# Tuning a minibinder against an Agrilactobacillus GAF domain-containing protein

Target, a GAF domain-containing protein from Agrilactobacillus: MVDPVQENNYESLVEEIYQMSHYDFVGIALQNSDALGQIKWRYVRGNTSQRYQRIVLRNGLGIAGLVLRTGQPFYDNDLNRKPQDFMYTPITVVEKLTSAAAIPLLSADHQQVTGVLLAGYRHGENVSHETISNLRYYLRRA

Starting minibinder: QEFFENMTREELKQEAREALQEMQKDGDFRFSDEDFSARVNLIDLAKIFLDDDDDDEEILRYLLRAFLYLMNR

Co-folded model of the target and the binder:
Amino acid sequence: MVDPVQENNYESLVEEIYQMSHYDFVGIALQNSDALGQIKWRYVRGNTSQRYQRIVLRNGLGIAGLVLRTGQPFYDNDLNRKPQDFMYTPITVVEKLTSAAAIPLLSADHQQVTGVLLAGYRHGENVSHETISNLRYYLRRA
Amino acid sequence: QEFFENMTREELKQEAREALQEMQKDGDFRFSDEDFSARVNLIDLAKIFLDDDDDDEEILRYLLRAFLYLMNR
């Protein structure tokens, strides 16, 4: 599903977005080769700990779950204020994000959603449709 | 005001362990599919954070709030 060339591009993509933008956190979660519907965070910048490595996304809820299920981008400017955020978007709780935007990543043949690209802020900055466009811009160049 | 705002880290961990144990005792019963997924995610995450010696008290408080939210639905 995800080939090694795509993964090399994803690592560089996360680094480029983080360096060229003002997000406090940027990450990519990808479907594991086991293909059991489990998605793990593979490339991150701005993380405050290594806990992201232990997060497993399942048939989930929240921003990442919605992107994975629908193939549509989503964002939320009211994170870390609702108890359900821990259950629905655990990366946003672990990394203490107050806002985040996410877009789908597709397989090389564009037939399947294989992951999610997420960026967010910790200190009350807002995300918007412009944030989604910015992430898409970088993704298309990769 | 949250009941666990003034708890120490060890108290928070103990309360979270007890909440996790209670959530696992109920087994599979009349949750909706969406609530079942949320329950599984919370159990998985709680195990990750309770197994970590460096847990942030803010995250532990959030974990307890999530347990309370789900158990009271």

All structures and binding outcomes here are computed predictions, not measurements.

## 1. D56K

The first parent is the starting design, whose loop residue D56 forms a salt bridge with target K96. In the model, does D56K tighten or loosen the complex?

It loosens it, so the parent stays. The mutant cannot be placed confidently on the target, perhaps because attraction has become repulsion between lysines.

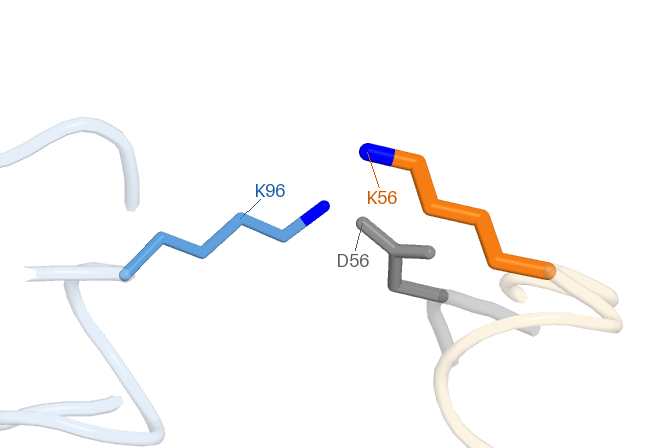
D56K and target K96, with the old side chain gray, the new one orange and target residues blue. Throughout, dashed lines are the polar contacts of just the one model drawn; only those that persist from model to model count as bonds in the text.

## 2. E58D

Binder E58, in helix 3, also pairs with target K96. Is E58D a predicted gain, loss or wash?

A wash, and the change is not kept. The shorter aspartate makes no lasting target contact, suggesting that this salt bridge contributes little.

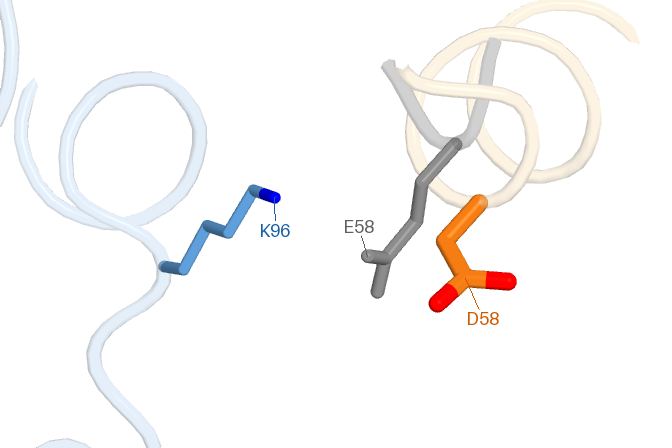
E58D with target K96.

## 3. V40L

Binder V40, in helix 2, rests against target R58. Should we expect V40L to make a better or worse binder?

A better one, which becomes the parent. Leucine still meets R58, as binder S37 and N41 now do, although backbone hydrogen bonds to target R51 and R54 disappear. Its extra reach may help seat the arginine's long side chain.

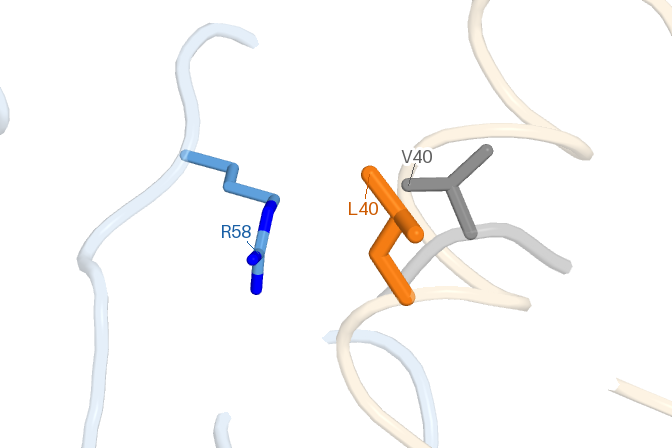
V40L with target R58.

## 4. L40T

The binder's new L40 lies against target R58. How does L40T compare with the parent in predicted affinity?

It falls short, so leucine stays. Threonine only grazes R58, and binder S37 and N41 lose hold of it. Together with valine, this suggests that a longer nonpolar side chain suits the position.

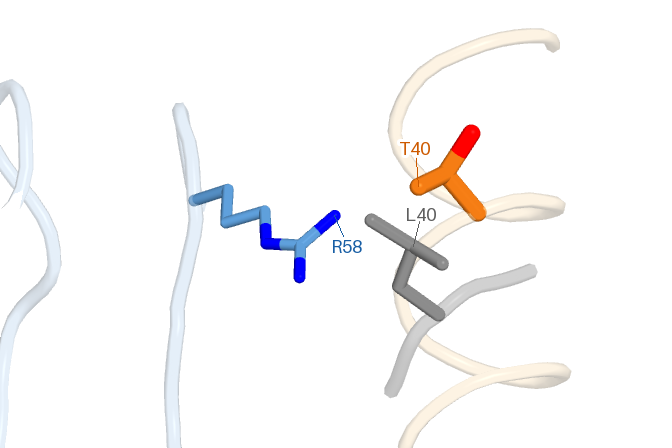
L40T with target R58.

## 5. D52H

Binder D52, in the loop after helix 2, forms salt bridges with target R51 and R54. Does D52H tighten or loosen the modelled complex?

It loosens it and is dropped. Histidine touches R54 but lacks the negative charge these arginines probably favor. A new bridge from binder D54 to R54 apparently cannot compensate.

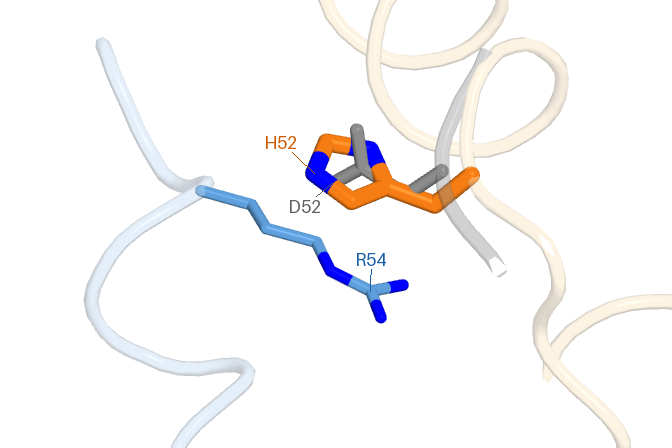
D52H with target R54, the old binder laid onto the new pose.

## 6. A38V

Binder A38, in helix 2, sits against target M87. Does the model call A38V a gain, loss or wash?

A loss, so alanine stays. Valine also reaches target L61 and Y88, but binder E34 and S37 lose L61. The branched side chain may nudge the helix out of place.

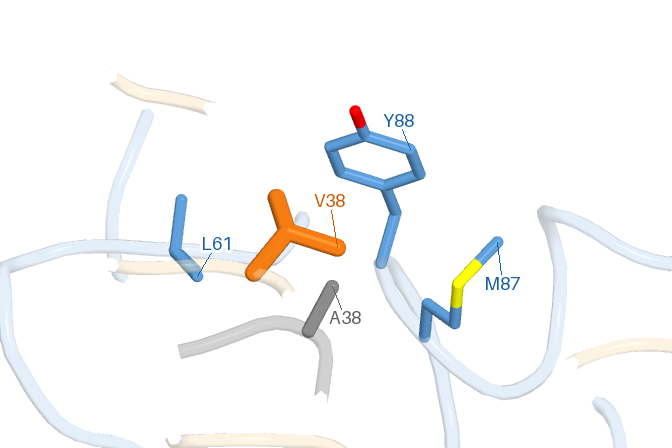
A38V with target L61, M87 and Y88.

## 7. D44K

Binder D44, in helix 2, makes a salt bridge with target R58. Is D44K predicted to bind better or worse?

Far worse, and it is discarded. The model finds no reliable arrangement for the complex. The change removes R58's acidic partner and probably adds repulsion.

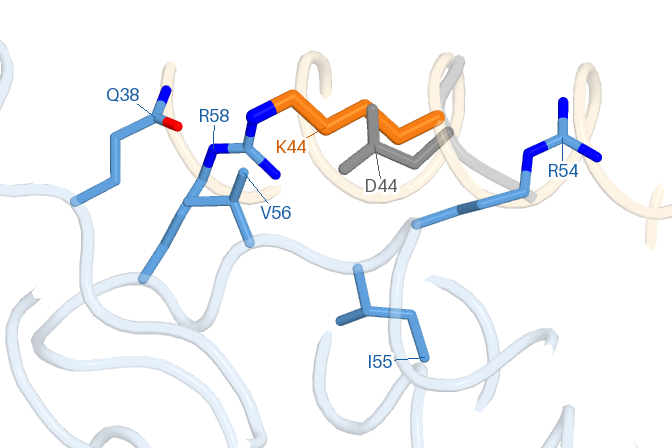
D44K with target R54, I55, V56 and R58, the mutant laid onto the earlier design's pose.

## 8. A66F

Binder A66, in helix 3, touches target P83. How does the computed affinity of A66F compare with the parent's?

It falls far below, and the parent stands. The ring contacts target P83, Q84, F86 and M87, but binder Y69 loses Q84 and M87. The added bulk likely pushes this neighbor away.

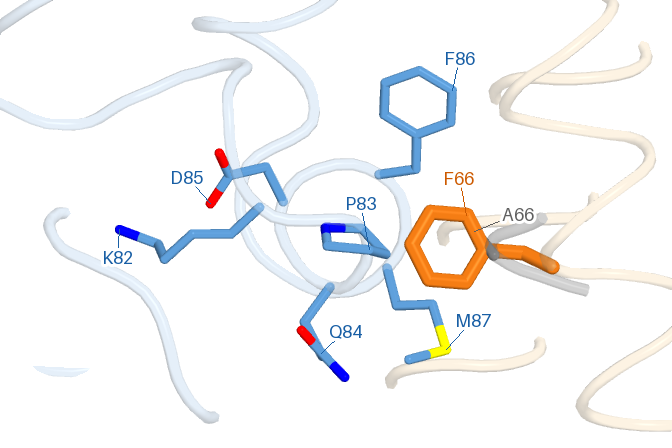
A66F with target P83, Q84, F86 and M87.

## 9. A66W

The same binder alanine, beside target P83, now becomes tryptophan. In the model, does A66W tighten or loosen the complex?

It loosens it greatly and is not kept. No dependable binding geometry emerges. Both aromatic changes suggest that there is little spare room here.

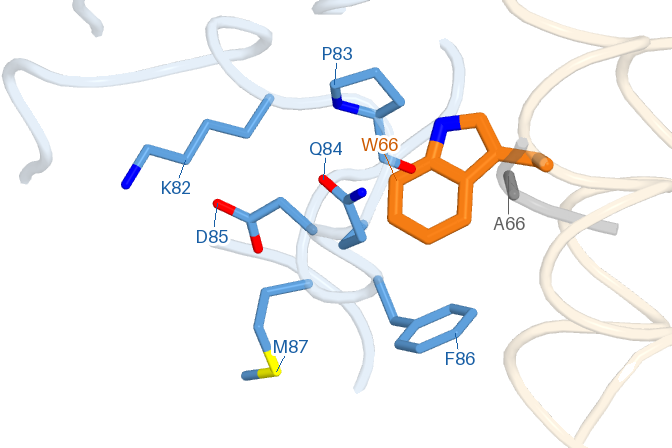
A66W with target P83, Q84, F86 and M87.

## 10. L20K

Binder L20, in helix 1, has no persistent contact with the target. Is L20K a predicted gain, loss or wash?

A large loss, so leucine stays. Lysine makes no lasting contact either, yet binder S37 and N41 let go of target R58. The charge may disturb the binder's own core, though the contacts cannot establish this.

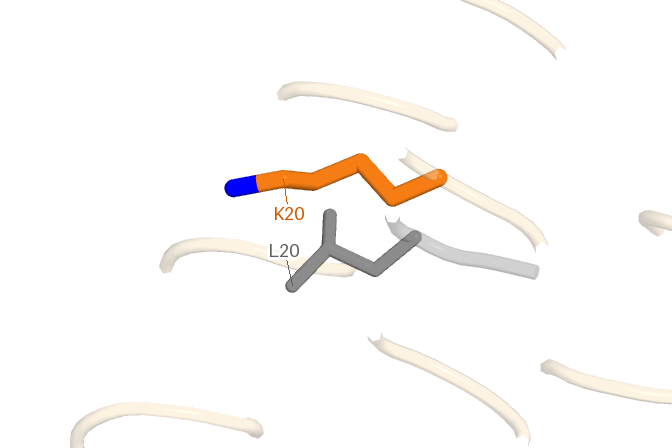
L20K, with no target residue close enough to draw.

## 11. F49Y

Binder F49, in helix 2, leans on target R51 and V93. Should F49Y give a better or worse binder in the model?

A better one, and it is the new parent. Tyrosine contacts R51 and V94, while binder S37 gains a hydrogen bond to the backbone of target N59. A ring with a polar tip may suit this border between charged and nonpolar residues, although no hydrogen bond from the hydroxyl appears.

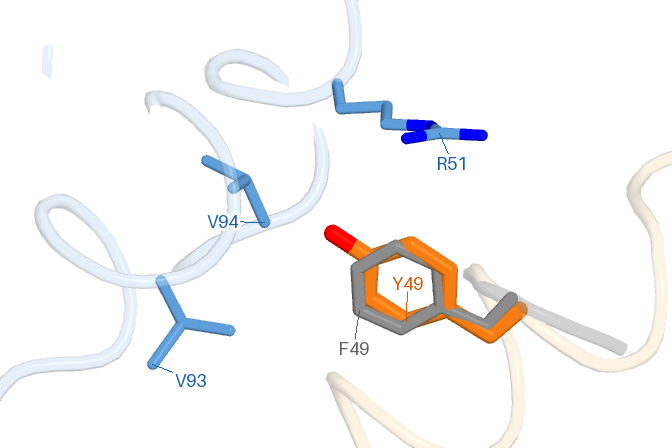
F49Y with target R51, V93 and V94.

## 12. R39A

Binder R39 lies in helix 2 but does not consistently touch the target. How does R39A compare with the parent in predicted affinity?

It matches closely and is not adopted. Alanine also stays clear of the target, so this side chain seems to matter little.

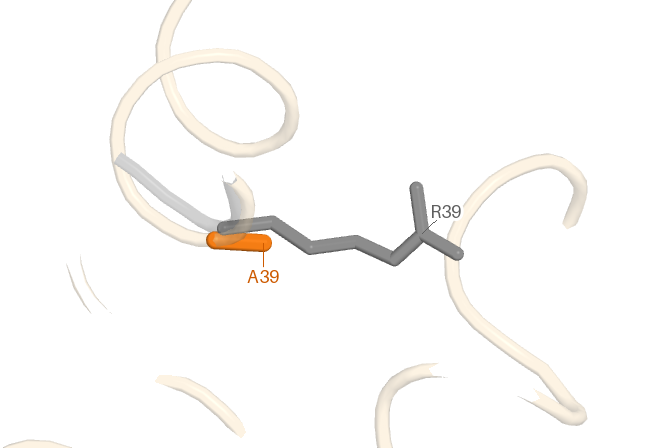
R39A, with no target residue near enough to show.

## 13. A38L

In this parent, binder A38 touches target M87 and Y88. Does A38L tighten or loosen the computed complex?

It loosens it, so alanine remains. Leucine adds target L61, but binder E34 loses its salt bridge to target R69, and binder S37 loses target R58 and N59. As with valine, extra bulk seems to displace neighbors.

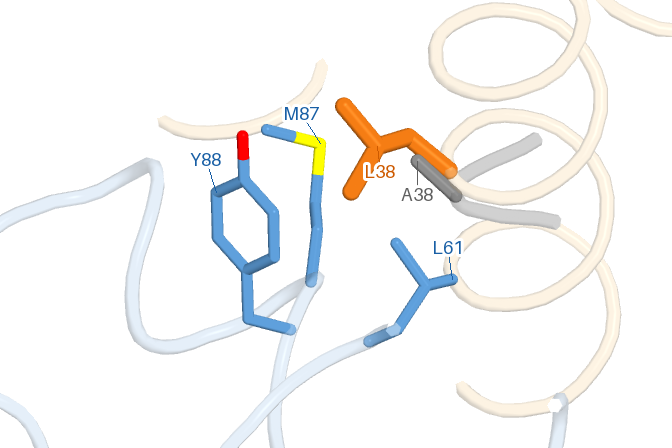
A38L with target L61, M87 and Y88.

## 14. L42P

Binder L42, in helix 2, nestles against target F86 and M87. Is L42P a modelled gain, loss or wash?

A large loss, and it is dropped. The mutant's position on the target becomes uncertain. Proline probably distorts the helix as well as removing leucine's nonpolar surface.

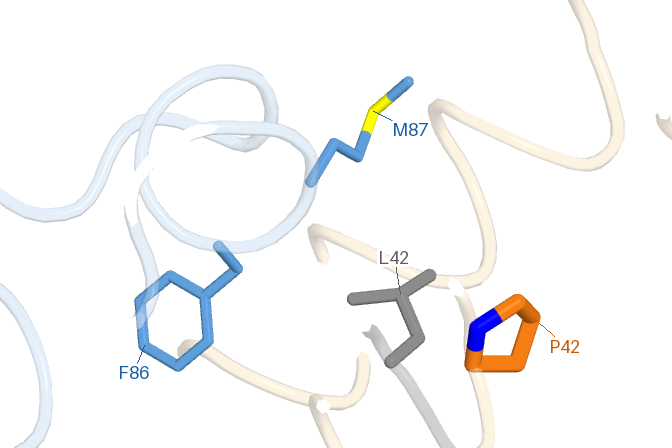
L42P with target F86 and M87, the mutant laid onto the earlier design's pose.

## 15. D44G

Binder D44 still pairs with target R58. Is D44G expected to make a better or worse binder?

A far worse one, so aspartate stays. Glycine holds no lasting contact, and binder S37 loses R58 too. Together with lysine, this points to the salt bridge as important, though glycine may also weaken the helix.

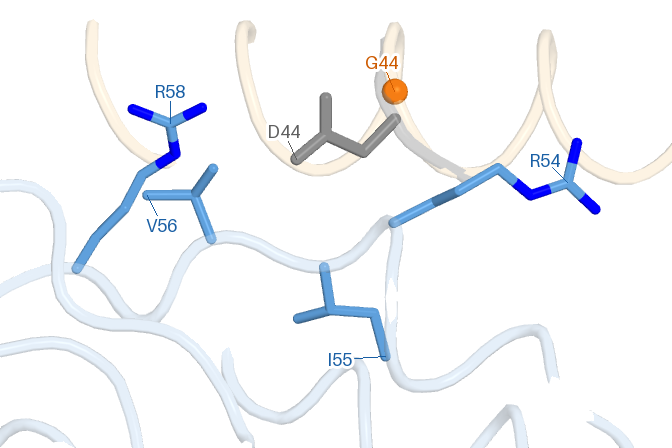
D44G with target R54, I55, V56 and R58.

## 16. L45F

Binder L45, in helix 2, fits against target F86 and P90. Where does L45F stand against the parent in predicted affinity?

Well below it, and the change is discarded. Phenylalanine keeps those partners and adds target V93 and V94, but binder S37 loses target R58 and N59. The larger ring may prop the helix away from its seat.

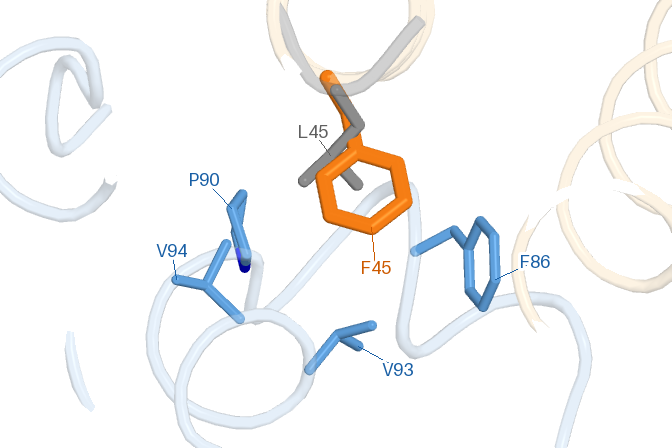
L45F with target F86, P90, V93 and V94.

## 17. R65Y

Binder R65, in helix 3, just brushes target P83. In the model, does R65Y tighten or loosen the complex?

It tightens it, and this mutant becomes the parent. Tyrosine likewise only skims P83, and binder K47 and D51 lose their bonds to target R54. The contacts do not explain the gain.

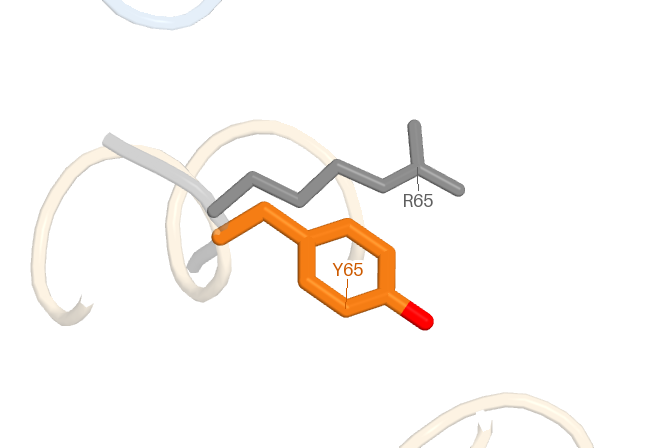
R65Y, with no target residue close enough to draw.

## 18. A38G

Binder A38 rests on target M87. Is A38G a predicted gain, loss or wash?

A large loss, so the parent stays. Glycine loses M87 and only grazes target L61. Alanine seems to strike a balance, offering nonpolar contact and helix stability without the bulk of valine or leucine.

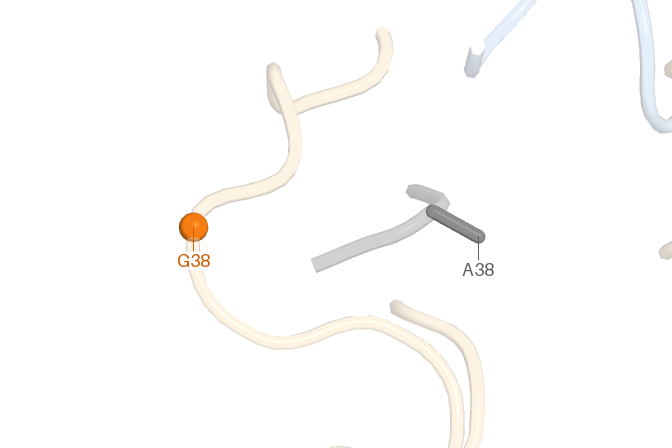
A38G, the old binder laid onto the new pose, with no target residue near enough to show.

## The best design

The best design carries V40L, F49Y and R65Y. It is predicted to bind far better than the starting design, with a confidently modelled interface.

Its sequence: QEFFENMTREELKQEAREALQEMQKDGDFRFSDEDFSARLNLIDLAKIYLDDDDDDEEILRYLLYAFLYLMNR

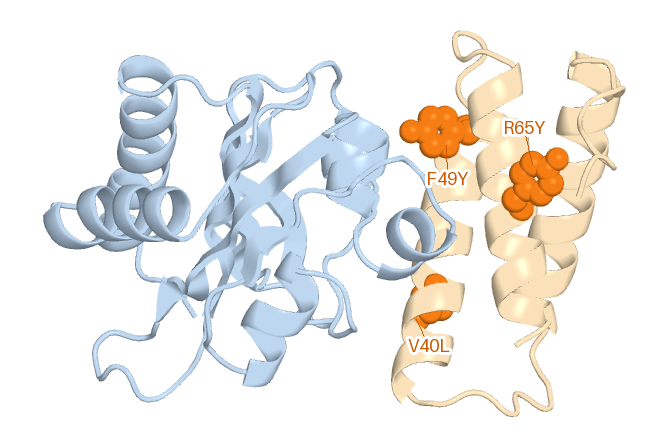
The final complex, with the target pale blue, the binder pale orange and side chains that differ from the start as orange spheres.

## What this target wants

The predictions favor a close nonpolar fit over target P83, F86, M87 and P90. Binder L42 and L45 serve this patch, with alanine preferred at 38 and 66. Binder I59, Y62, L63, Y69 and L70 also cover it, but are untested.

Around the target's arginines, the predictions favor acids beside nonpolar or aromatic side chains. Target R58 suits binder D44 and L40, while target R51 suits binder D52 and Y49, with D52 also reaching target R54. Tyrosine is favored at binder 65 for unclear reasons, whereas 39 and 58 tolerate the changes tried.

The models argue against removing the binder's negative charge at 44 or 52, reversing it at 56, or putting lysine at 20, glycine at 38 or proline at 42. They also disfavor added bulk at 38, 45 and 66, where larger side chains can touch more of the target yet weaken predicted binding.